# Nanobody variants against bacterial sigma-24

The target was the bacterial RNA polymerase subunit sigma-24, one of the sigma factors that direct the polymerase to promoters. The site was a largely helical surface with adjoining loops, mixing hydrophobic and charged side chains. All structures here, and whether each edit helped or hurt binding, were computed and never checked by experiment.

Target sequence: MQDLTDKELMLKYQQGDTAVMNELLRRYKNPVYHFVLRLSQDAAFAQDIAQEVFVRIHTHRAYYKPCGKFSTWLFSIAHNLCISHLRKKKWHVLWPRSKEDPDKLVEFESSELSPKDVAENNDFSAVLKRCIQGLPFLQKEALILREYQNLDYGEISKILKKSLGAVKTLIHRARLNLKQKLLPHFKEIAGGYDE

Starting nanobody: QVQLQESGGGLVQPGGSLRLSCAASGFRIQFYAMSWVRQAPGEGREWVSDIRAIGGEIFYADSVKGRFTIARDNVKNTLYLLMDSLKSDDTAVYYCARARRAFGVDDRSELAHWGQGTQVTVSS

Predicted structure:
Amino acid sequence: MQDLTDKELMLKYQQGDTAVMNELLRRYKNPVYHFVLRLSQDAAFAQDIAQEVFVRIHTHRAYYKPCGKFSTWLFSIAHNLCISHLRKKKWHVLWPRSKEDPDKLVEFESSELSPKDVAENNDFSAVLKRCIQGLPFLQKEALILREYQNLDYGEISKILKKSLGAVKTLIHRARLNLKQKLLPHFKEIAGGYDE
Amino acid sequence: QVQLQESGGGLVQPGGSLRLSCAASGFRIQFYAMSWVRQAPGEGREWVSDIRAIGGEIFYADSVKGRFTIARDNVKNTLYLLMDSLKSDDTAVYYCARARRAFGVDDRSELAHWGQGTQVTVSS
């Protein structure tokens, strides 16, 4: 299964091969968890949304269309769940996923750092995180999808249900806001020659 | 002025290892996406790996994943590519490149600043 593309996995899943879910979790449980965590800064919410995403993948697997990337569909589900919860402003009774199989998702790696981040241990990482949290929600979401999930503008357009031009604008504004917020702390940003 | 200078290339046997360096000047690498791109004889340029300014996220081409490691040293302002388990297919000129805008990588094809390249040759 590790040799199969996401499309090949989902086609097998649609045909009844339930073992596919184990490989999807191996590939995507941490990316989904960290996406929601970066948006919300709420580990419990991120765990709840990540669990619900995979429940939705299972229950809606017949609707998967292999003409697009699986990650686009995956993050569309995550986006919709986040928006739904934000719209209501209050948490409704959480779904029985905590009863159905809580132990399978209890092992999210919420604090894992990449080896290269050890070399960046200065104020920049901490200040950058705070600046990202201060972005308007759609700017923050578009930036996170682009920078952390490596989705192109067309994929982000489908996830956010915004035009390609609107996505480009959101990301441009996010980067400009970050540059402006970081400039007082890191004057070297202004010294770039391409601006 | 923005400058990128690669070093560390050479001749190596299959299965060998090399470490490439890219010394940057005129800007701070921590604020830009930085990339390694290679060009084999008679071929177009092939993206190898990048490291993003935001989050320090790292991405690899499938052809090198698990064998190559990108890293940066923000104090020395230097980008690295650690290459293990080298194959004849890895023979190429390797370029260090910088994204055009701070915090931005709009498209890998829009890398704006390039080094002179360093030759890596894998042969028995």

Residues are numbered sequentially along each chain, not by an antibody scheme. Every edit was to the binder, and each trial was built on and compared with the best design so far, the incumbent.

## CDR2 and the middle of CDR3

Trial 1 made F59H in CDR2, where phenylalanine lay against target N150. By the model, the variant was far less likely to bind. It had no reliable placement, perhaps because a smaller, more polar ring covered this surface poorly.

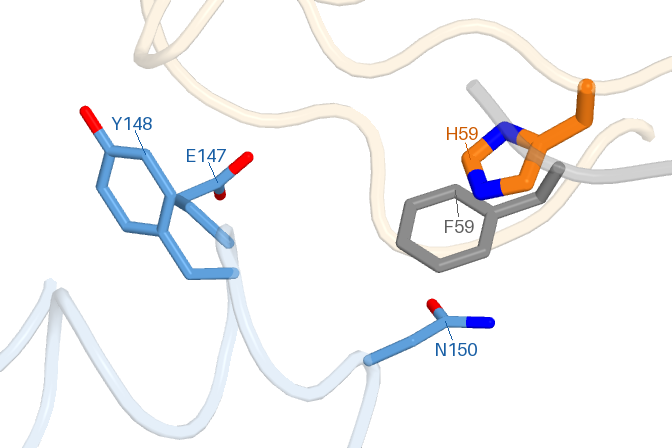
F59H near target E147, Y148 and N150, with the old side chain gray, the new one orange and target residues blue. Only one of the repeated predictions is pictured each time, with dashes for its possible hydrogen bonds; the description keeps to bonds found in a majority of the models.

Trial 2, A53L, enlarged a CDR2 alanine that grazed target F124 and L128. It was predicted to destabilize the complex greatly. No dependable pose emerged, suggesting too little room for leucine.

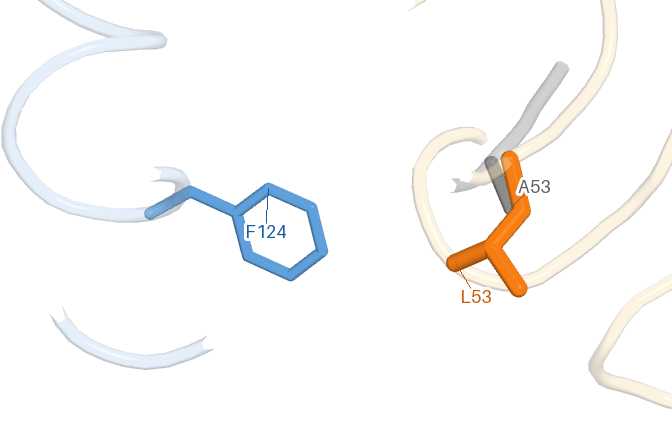
A53L beside target F124.

Trial 3 was I51E+G104E. I51 in CDR2 had no lasting target contact, and G104 in CDR3 brushed target R175. Binding became much less likely in the model, which could not place the binder with confidence. Burying either carboxylate could have been costly, but their effects were not separated.

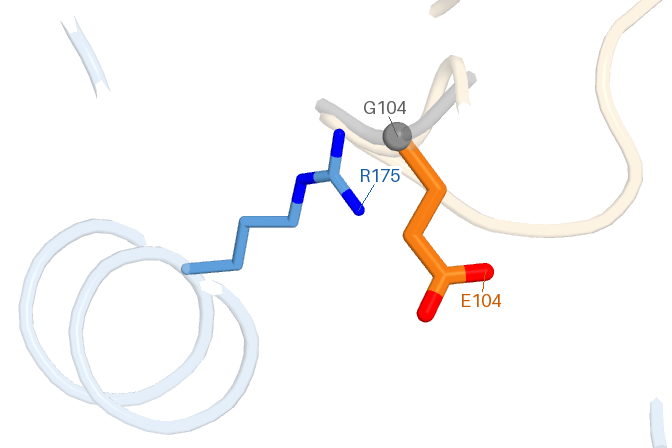
G104E beside target R175.

Trial 4, G104F, changed only that glycine near target R175. This was predicted to stabilize the complex, and the variant became the incumbent. In a shifted pose, the ring packed against target E147, R175 and L178. Filling that space apparently outweighed the loss of binder I54's contacts with target L143 and L178, and of binder F103's backbone hydrogen bond to target R175.

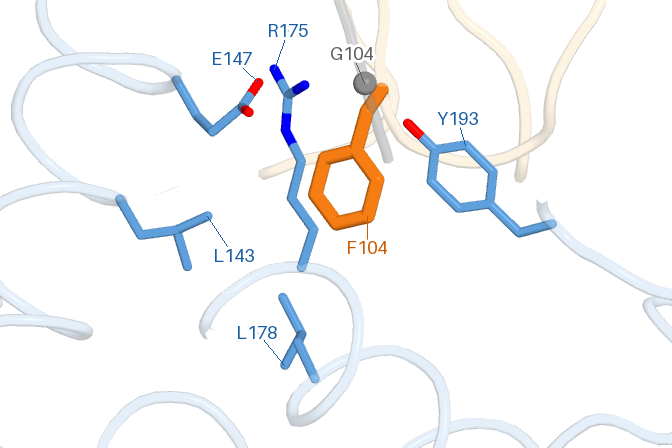
G104F among target L143, E147, R175, L178 and Y193.

Trial 5 combined I54L+F59R in CDR2. I54 had rested on target L128, E147 and Y148, and F59 on target N150. The variant was less likely to bind, by the model. It docked differently: L54 touched target E147 and hydrogen-bonded through its backbone to target R175, while R59 found no regular partner. Lost packing at either position could explain this.

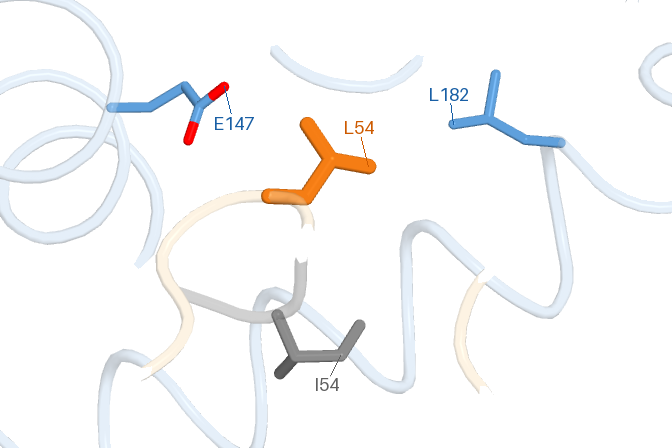
I54L near target E147 and L182, with the old binder overlaid on the new pose.

## CDR1 and the neighboring loops

Trial 6, Q30H, replaced a CDR1 glutamine hydrogen-bonded to target N121. The prediction was a large destabilization. Histidine leaned on target F124 instead, and binder D106 lost its hydrogen bond to target Y153. The new packing probably did not repay the lost polar bonds.

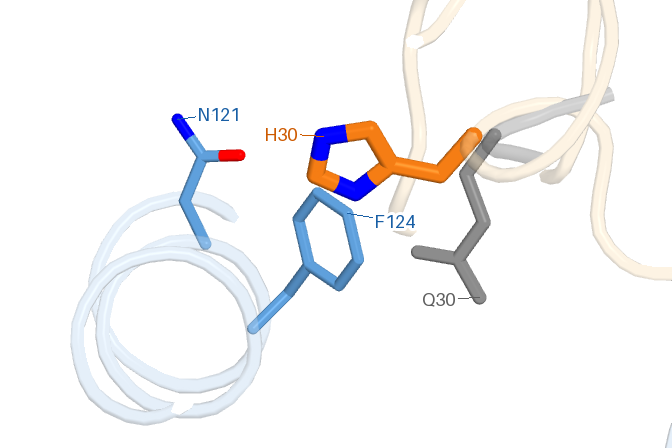
Q30H with target N121 and F124.

Trial 7, F104Y, added a hydroxyl to the ring lying against target E147, R175 and L178. The model rated this variant far less likely to bind and gave it no trustworthy pose. The hydroxyl may have been forced into a nonpolar spot without a hydrogen-bond partner.

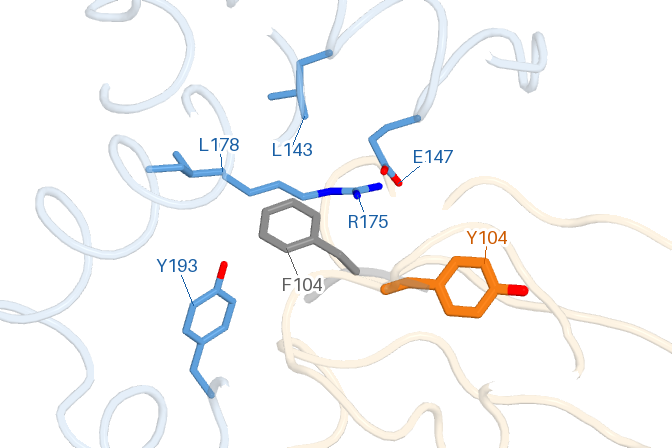
F104Y among target L143, E147, R175, L178 and Y193.

Trial 8 was G55K+F103N. G55 in CDR2 skimmed target L128 and Y148, while F103 in CDR3 packed against target F124, L182 and I189. Together the edits were predicted to destabilize the complex severely, and the binder's placement became uncertain. Crowding by lysine and loss of hydrophobic contact with asparagine were both plausible causes.

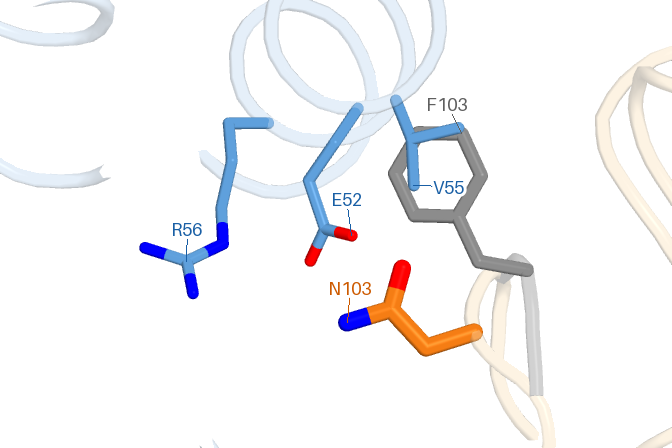
F103N with target E52, V55 and R56, the old binder overlaid on the new pose.

Trial 9, R101K, exchanged a CDR3 arginine that lay on target Y193. The modelled likelihood of binding was essentially unchanged, so the incumbent stayed. Lysine made no persistent contact, implying that arginine's packing had contributed little.

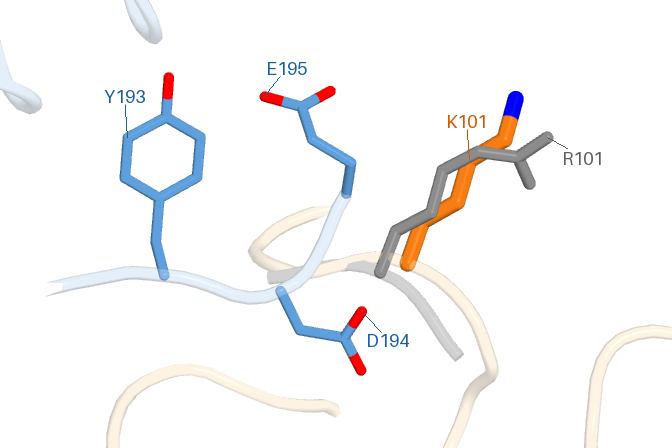
R101K near target Y193, D194 and E195.

## The hydrophobic contacts and their polar neighbors

Trial 10 made F104W+V105F. F104 sat against target E147, R175 and L178, and V105 only just reached target R146 and R175. The pair was more likely to bind, by the model, and both edits were carried forward. The pose shifted, W104 kept the old ring's partners and added target L143, and the F105 backbone hydrogen-bonded to target R146. The indole may have filled the space more fully, though neither edit was tested alone.

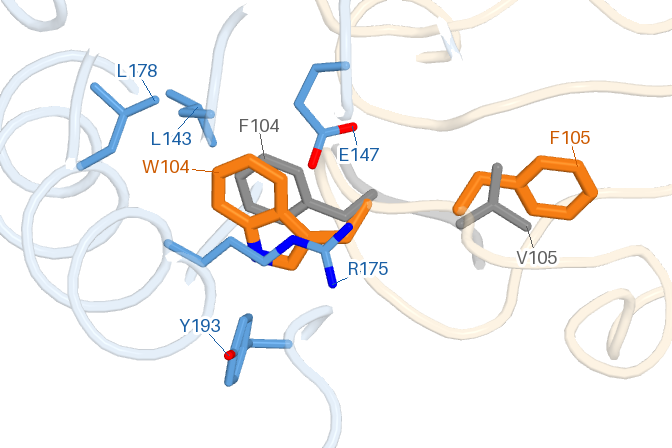
F104W+V105F with target L143, E147, R175, L178 and Y193.

Trial 11, G55L, gave a side chain to the glycine lightly touching target L128 and Y148. Strong destabilization was predicted, with no credible pose. As may have held for lysine, the loop probably lacked room or needed a backbone shape that glycine adopts easily.

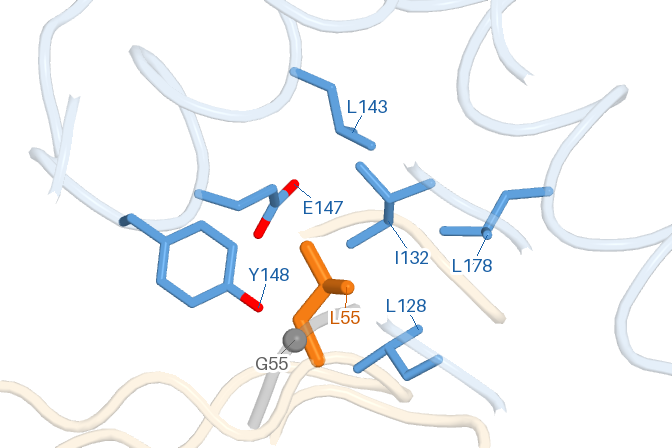
G55L among target L128, I132, L143, E147, Y148 and L178, with the old binder overlaid on the new pose.

Trial 12 was F31V+D106Y. F31 in CDR1 covered target F124, F186 and I189. D106 in CDR3 formed salt bridges with target R146 and R175, and its backbone hydrogen-bonded to the former. In the model, binding became far less likely. V31 no longer reached target F186, and Y106 held no steady contact. As the pose moved, binder Q30 and E57 gained contacts, but binder R52 lost its hydrogen bond to target N150 and binder I54 left target E147 and Y148. Reduced hydrophobic cover, lost charge pairing or both could have been responsible.

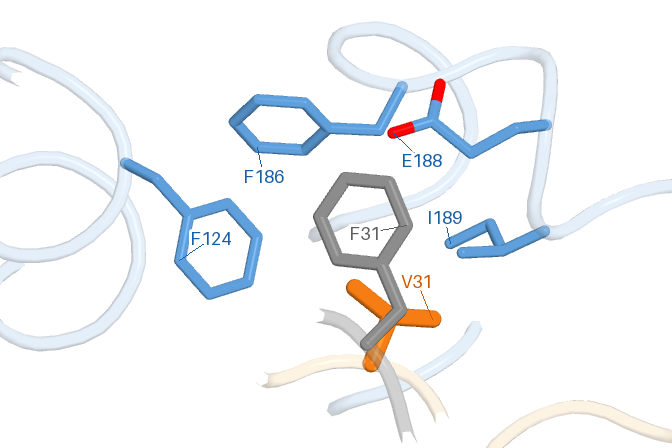
F31V with target F124, F186, E188 and I189.

Trial 13, F103L, replaced the ring contacting target F124, K179, L182 and I189. The edit was predicted to stabilize the complex and joined the incumbent. Leucine kept those partners except target L182. Binder A102 gained contact with target I189, while binder W104 lost target L143. A smaller side chain that remained hydrophobic may have let the loop settle more comfortably.

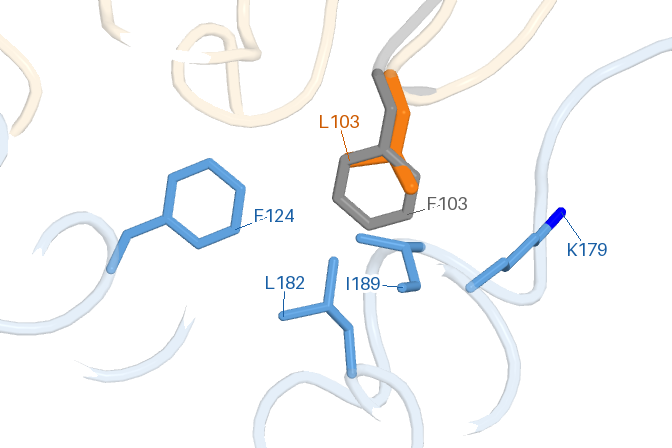
F103L among target F124, K179, L182 and I189.

## CDR2 around target Y148

Trial 14, E57R, reversed the charge of a residue that formed a salt bridge with target R38 and rested on target Y148. Predicted stability hardly moved, and the edit was not kept. Arginine still lay against target Y148 and also hydrogen-bonded to its backbone, possibly offsetting the lost bridge.

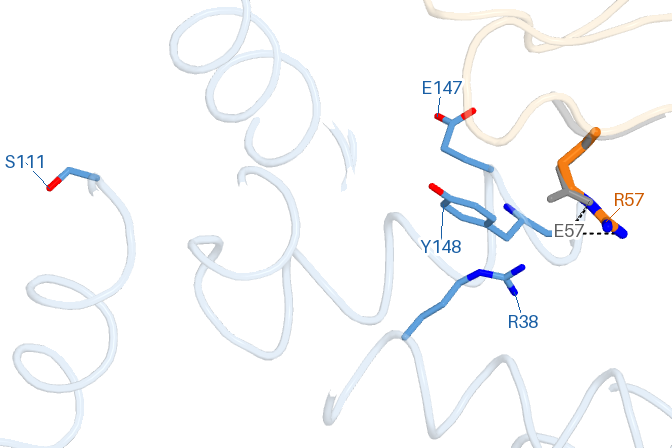
E57R with target R38, S111, E147 and Y148.

Trial 15, G55P, again changed the glycine bordering target L128 and Y148. By the model, this left the nanobody less likely to bind. Proline packed against target Y148 while binder E57 lost that contact, and binder W104 regained target L143. The result again suggested a need for glycine's small size or backbone freedom.

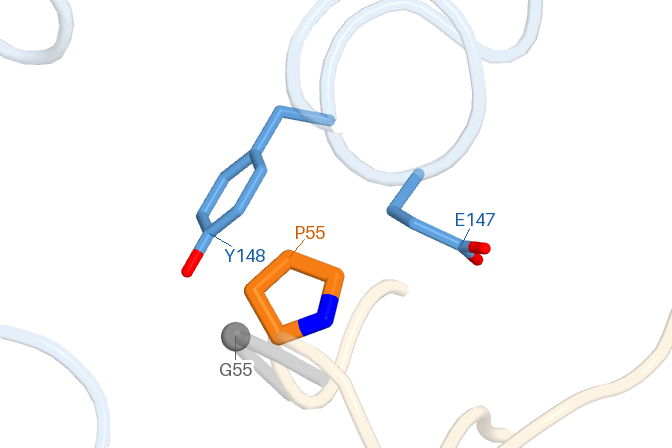
G55P beside target E147 and Y148.

## The target's C-terminal stretch

Trial 16, A102H, enlarged the CDR3 alanine touching target I189. The variant was about as likely to bind, by the model, and the incumbent stood. Histidine kept that contact and hydrogen-bonded to the backbones of target E188 and I189. Those bonds may merely have replaced bonds to water.

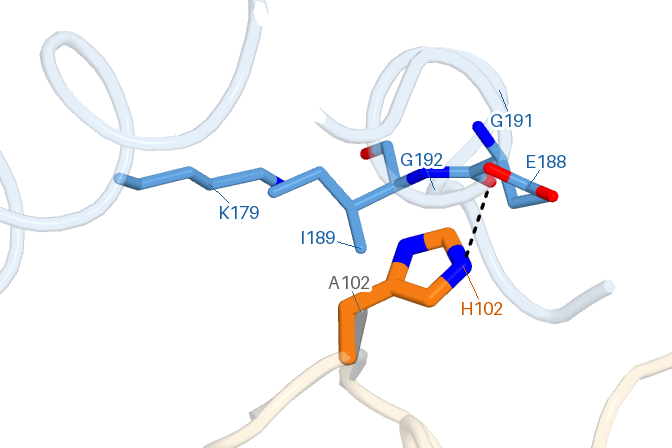
A102H with target K179, E188, I189, G191 and G192.

Trial 17, R100I, removed a CDR3 arginine lying against target D194. It had no appreciable effect on predicted stability and was not retained. Isoleucine only grazed target G192, and binder W104 again reached target L143. The arginine's contact was apparently dispensable.

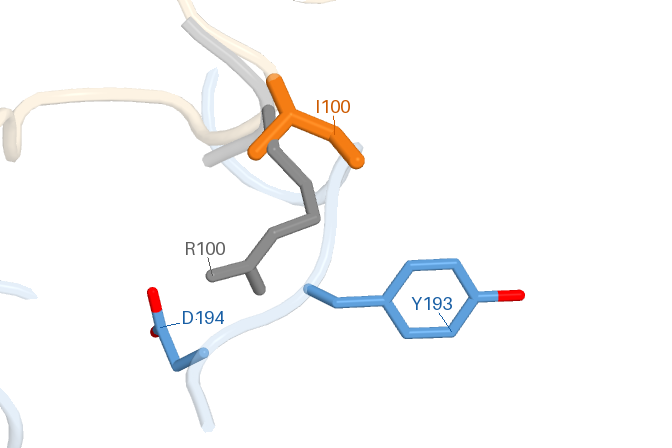
R100I near target Y193 and D194.

Trial 18, Y32E, replaced a CDR1 tyrosine in faint contact with target E188, G191 and G192. The complex was predicted to be greatly destabilized. In a shifted pose, binder E32 and R98 met target Y193, but binder A102 and L103 lost target I189 and K179, respectively. The tyrosine's light contacts did not explain so large an effect; it may have supported CDR3, or glutamate may have been repelled by this acidic stretch.

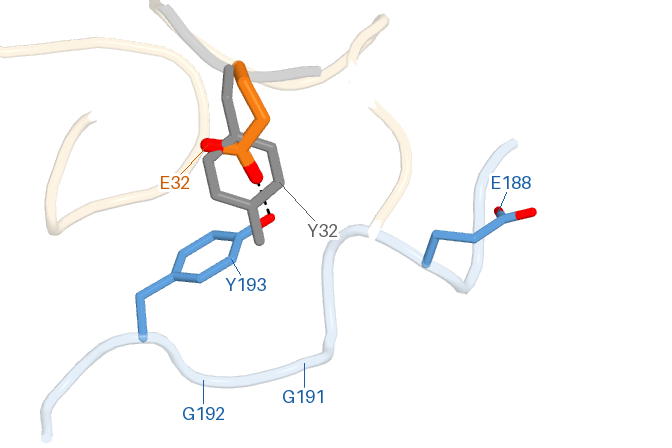
Y32E with target E188, G191, G192 and Y193.

## The interface as a whole

The top-ranked variant was the incumbent from trial 13, carrying F103L+G104W+V105F relative to the start. By the model, it was far more likely to bind than the starting nanobody, and its interface was predicted with confidence.

Final nanobody: QVQLQESGGGLVQPGGSLRLSCAASGFRIQFYAMSWVRQAPGEGREWVSDIRAIGGEIFYADSVKGRFTIARDNVKNTLYLLMDSLKSDDTAVYYCARARRALWFDDRSELAHWGQGTQVTVSS

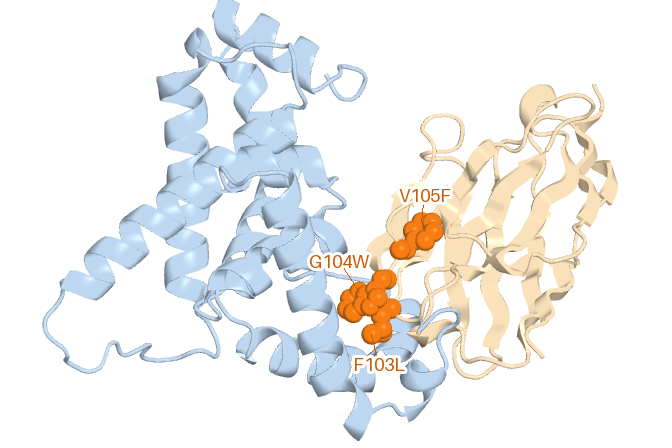
The final complex, with the target pale blue, the binder pale orange and side chains that differ from the start as orange spheres.

The predictions favored a hydrophobic center with polar contacts beside it. Binder position 104 suited a large aromatic against target E147, R175 and L178: phenylalanine or, better still alongside F105, tryptophan. At binder position 103, leucine was preferred to phenylalanine against target F124, K179 and I189. The best variant also kept hydrophobic F31 and I54, and acidic D106 paired with target R146 and R175, although these three binder residues were only ever edited alongside others.

Elsewhere on the binder, the predictions favored small residues at A53 and G55, glutamine at Q30, and the existing rings at Y32 and F59. The substitutions tried at 57, 100, 101 and 102 were tolerated without gain, even when they added hydrogen bonds. The changes to avoid, by the model, were bulk at 53 or 55, proline at 55, histidine at 30, glutamate at 32, polar replacements at 59, and tyrosine or possibly an acid at 104.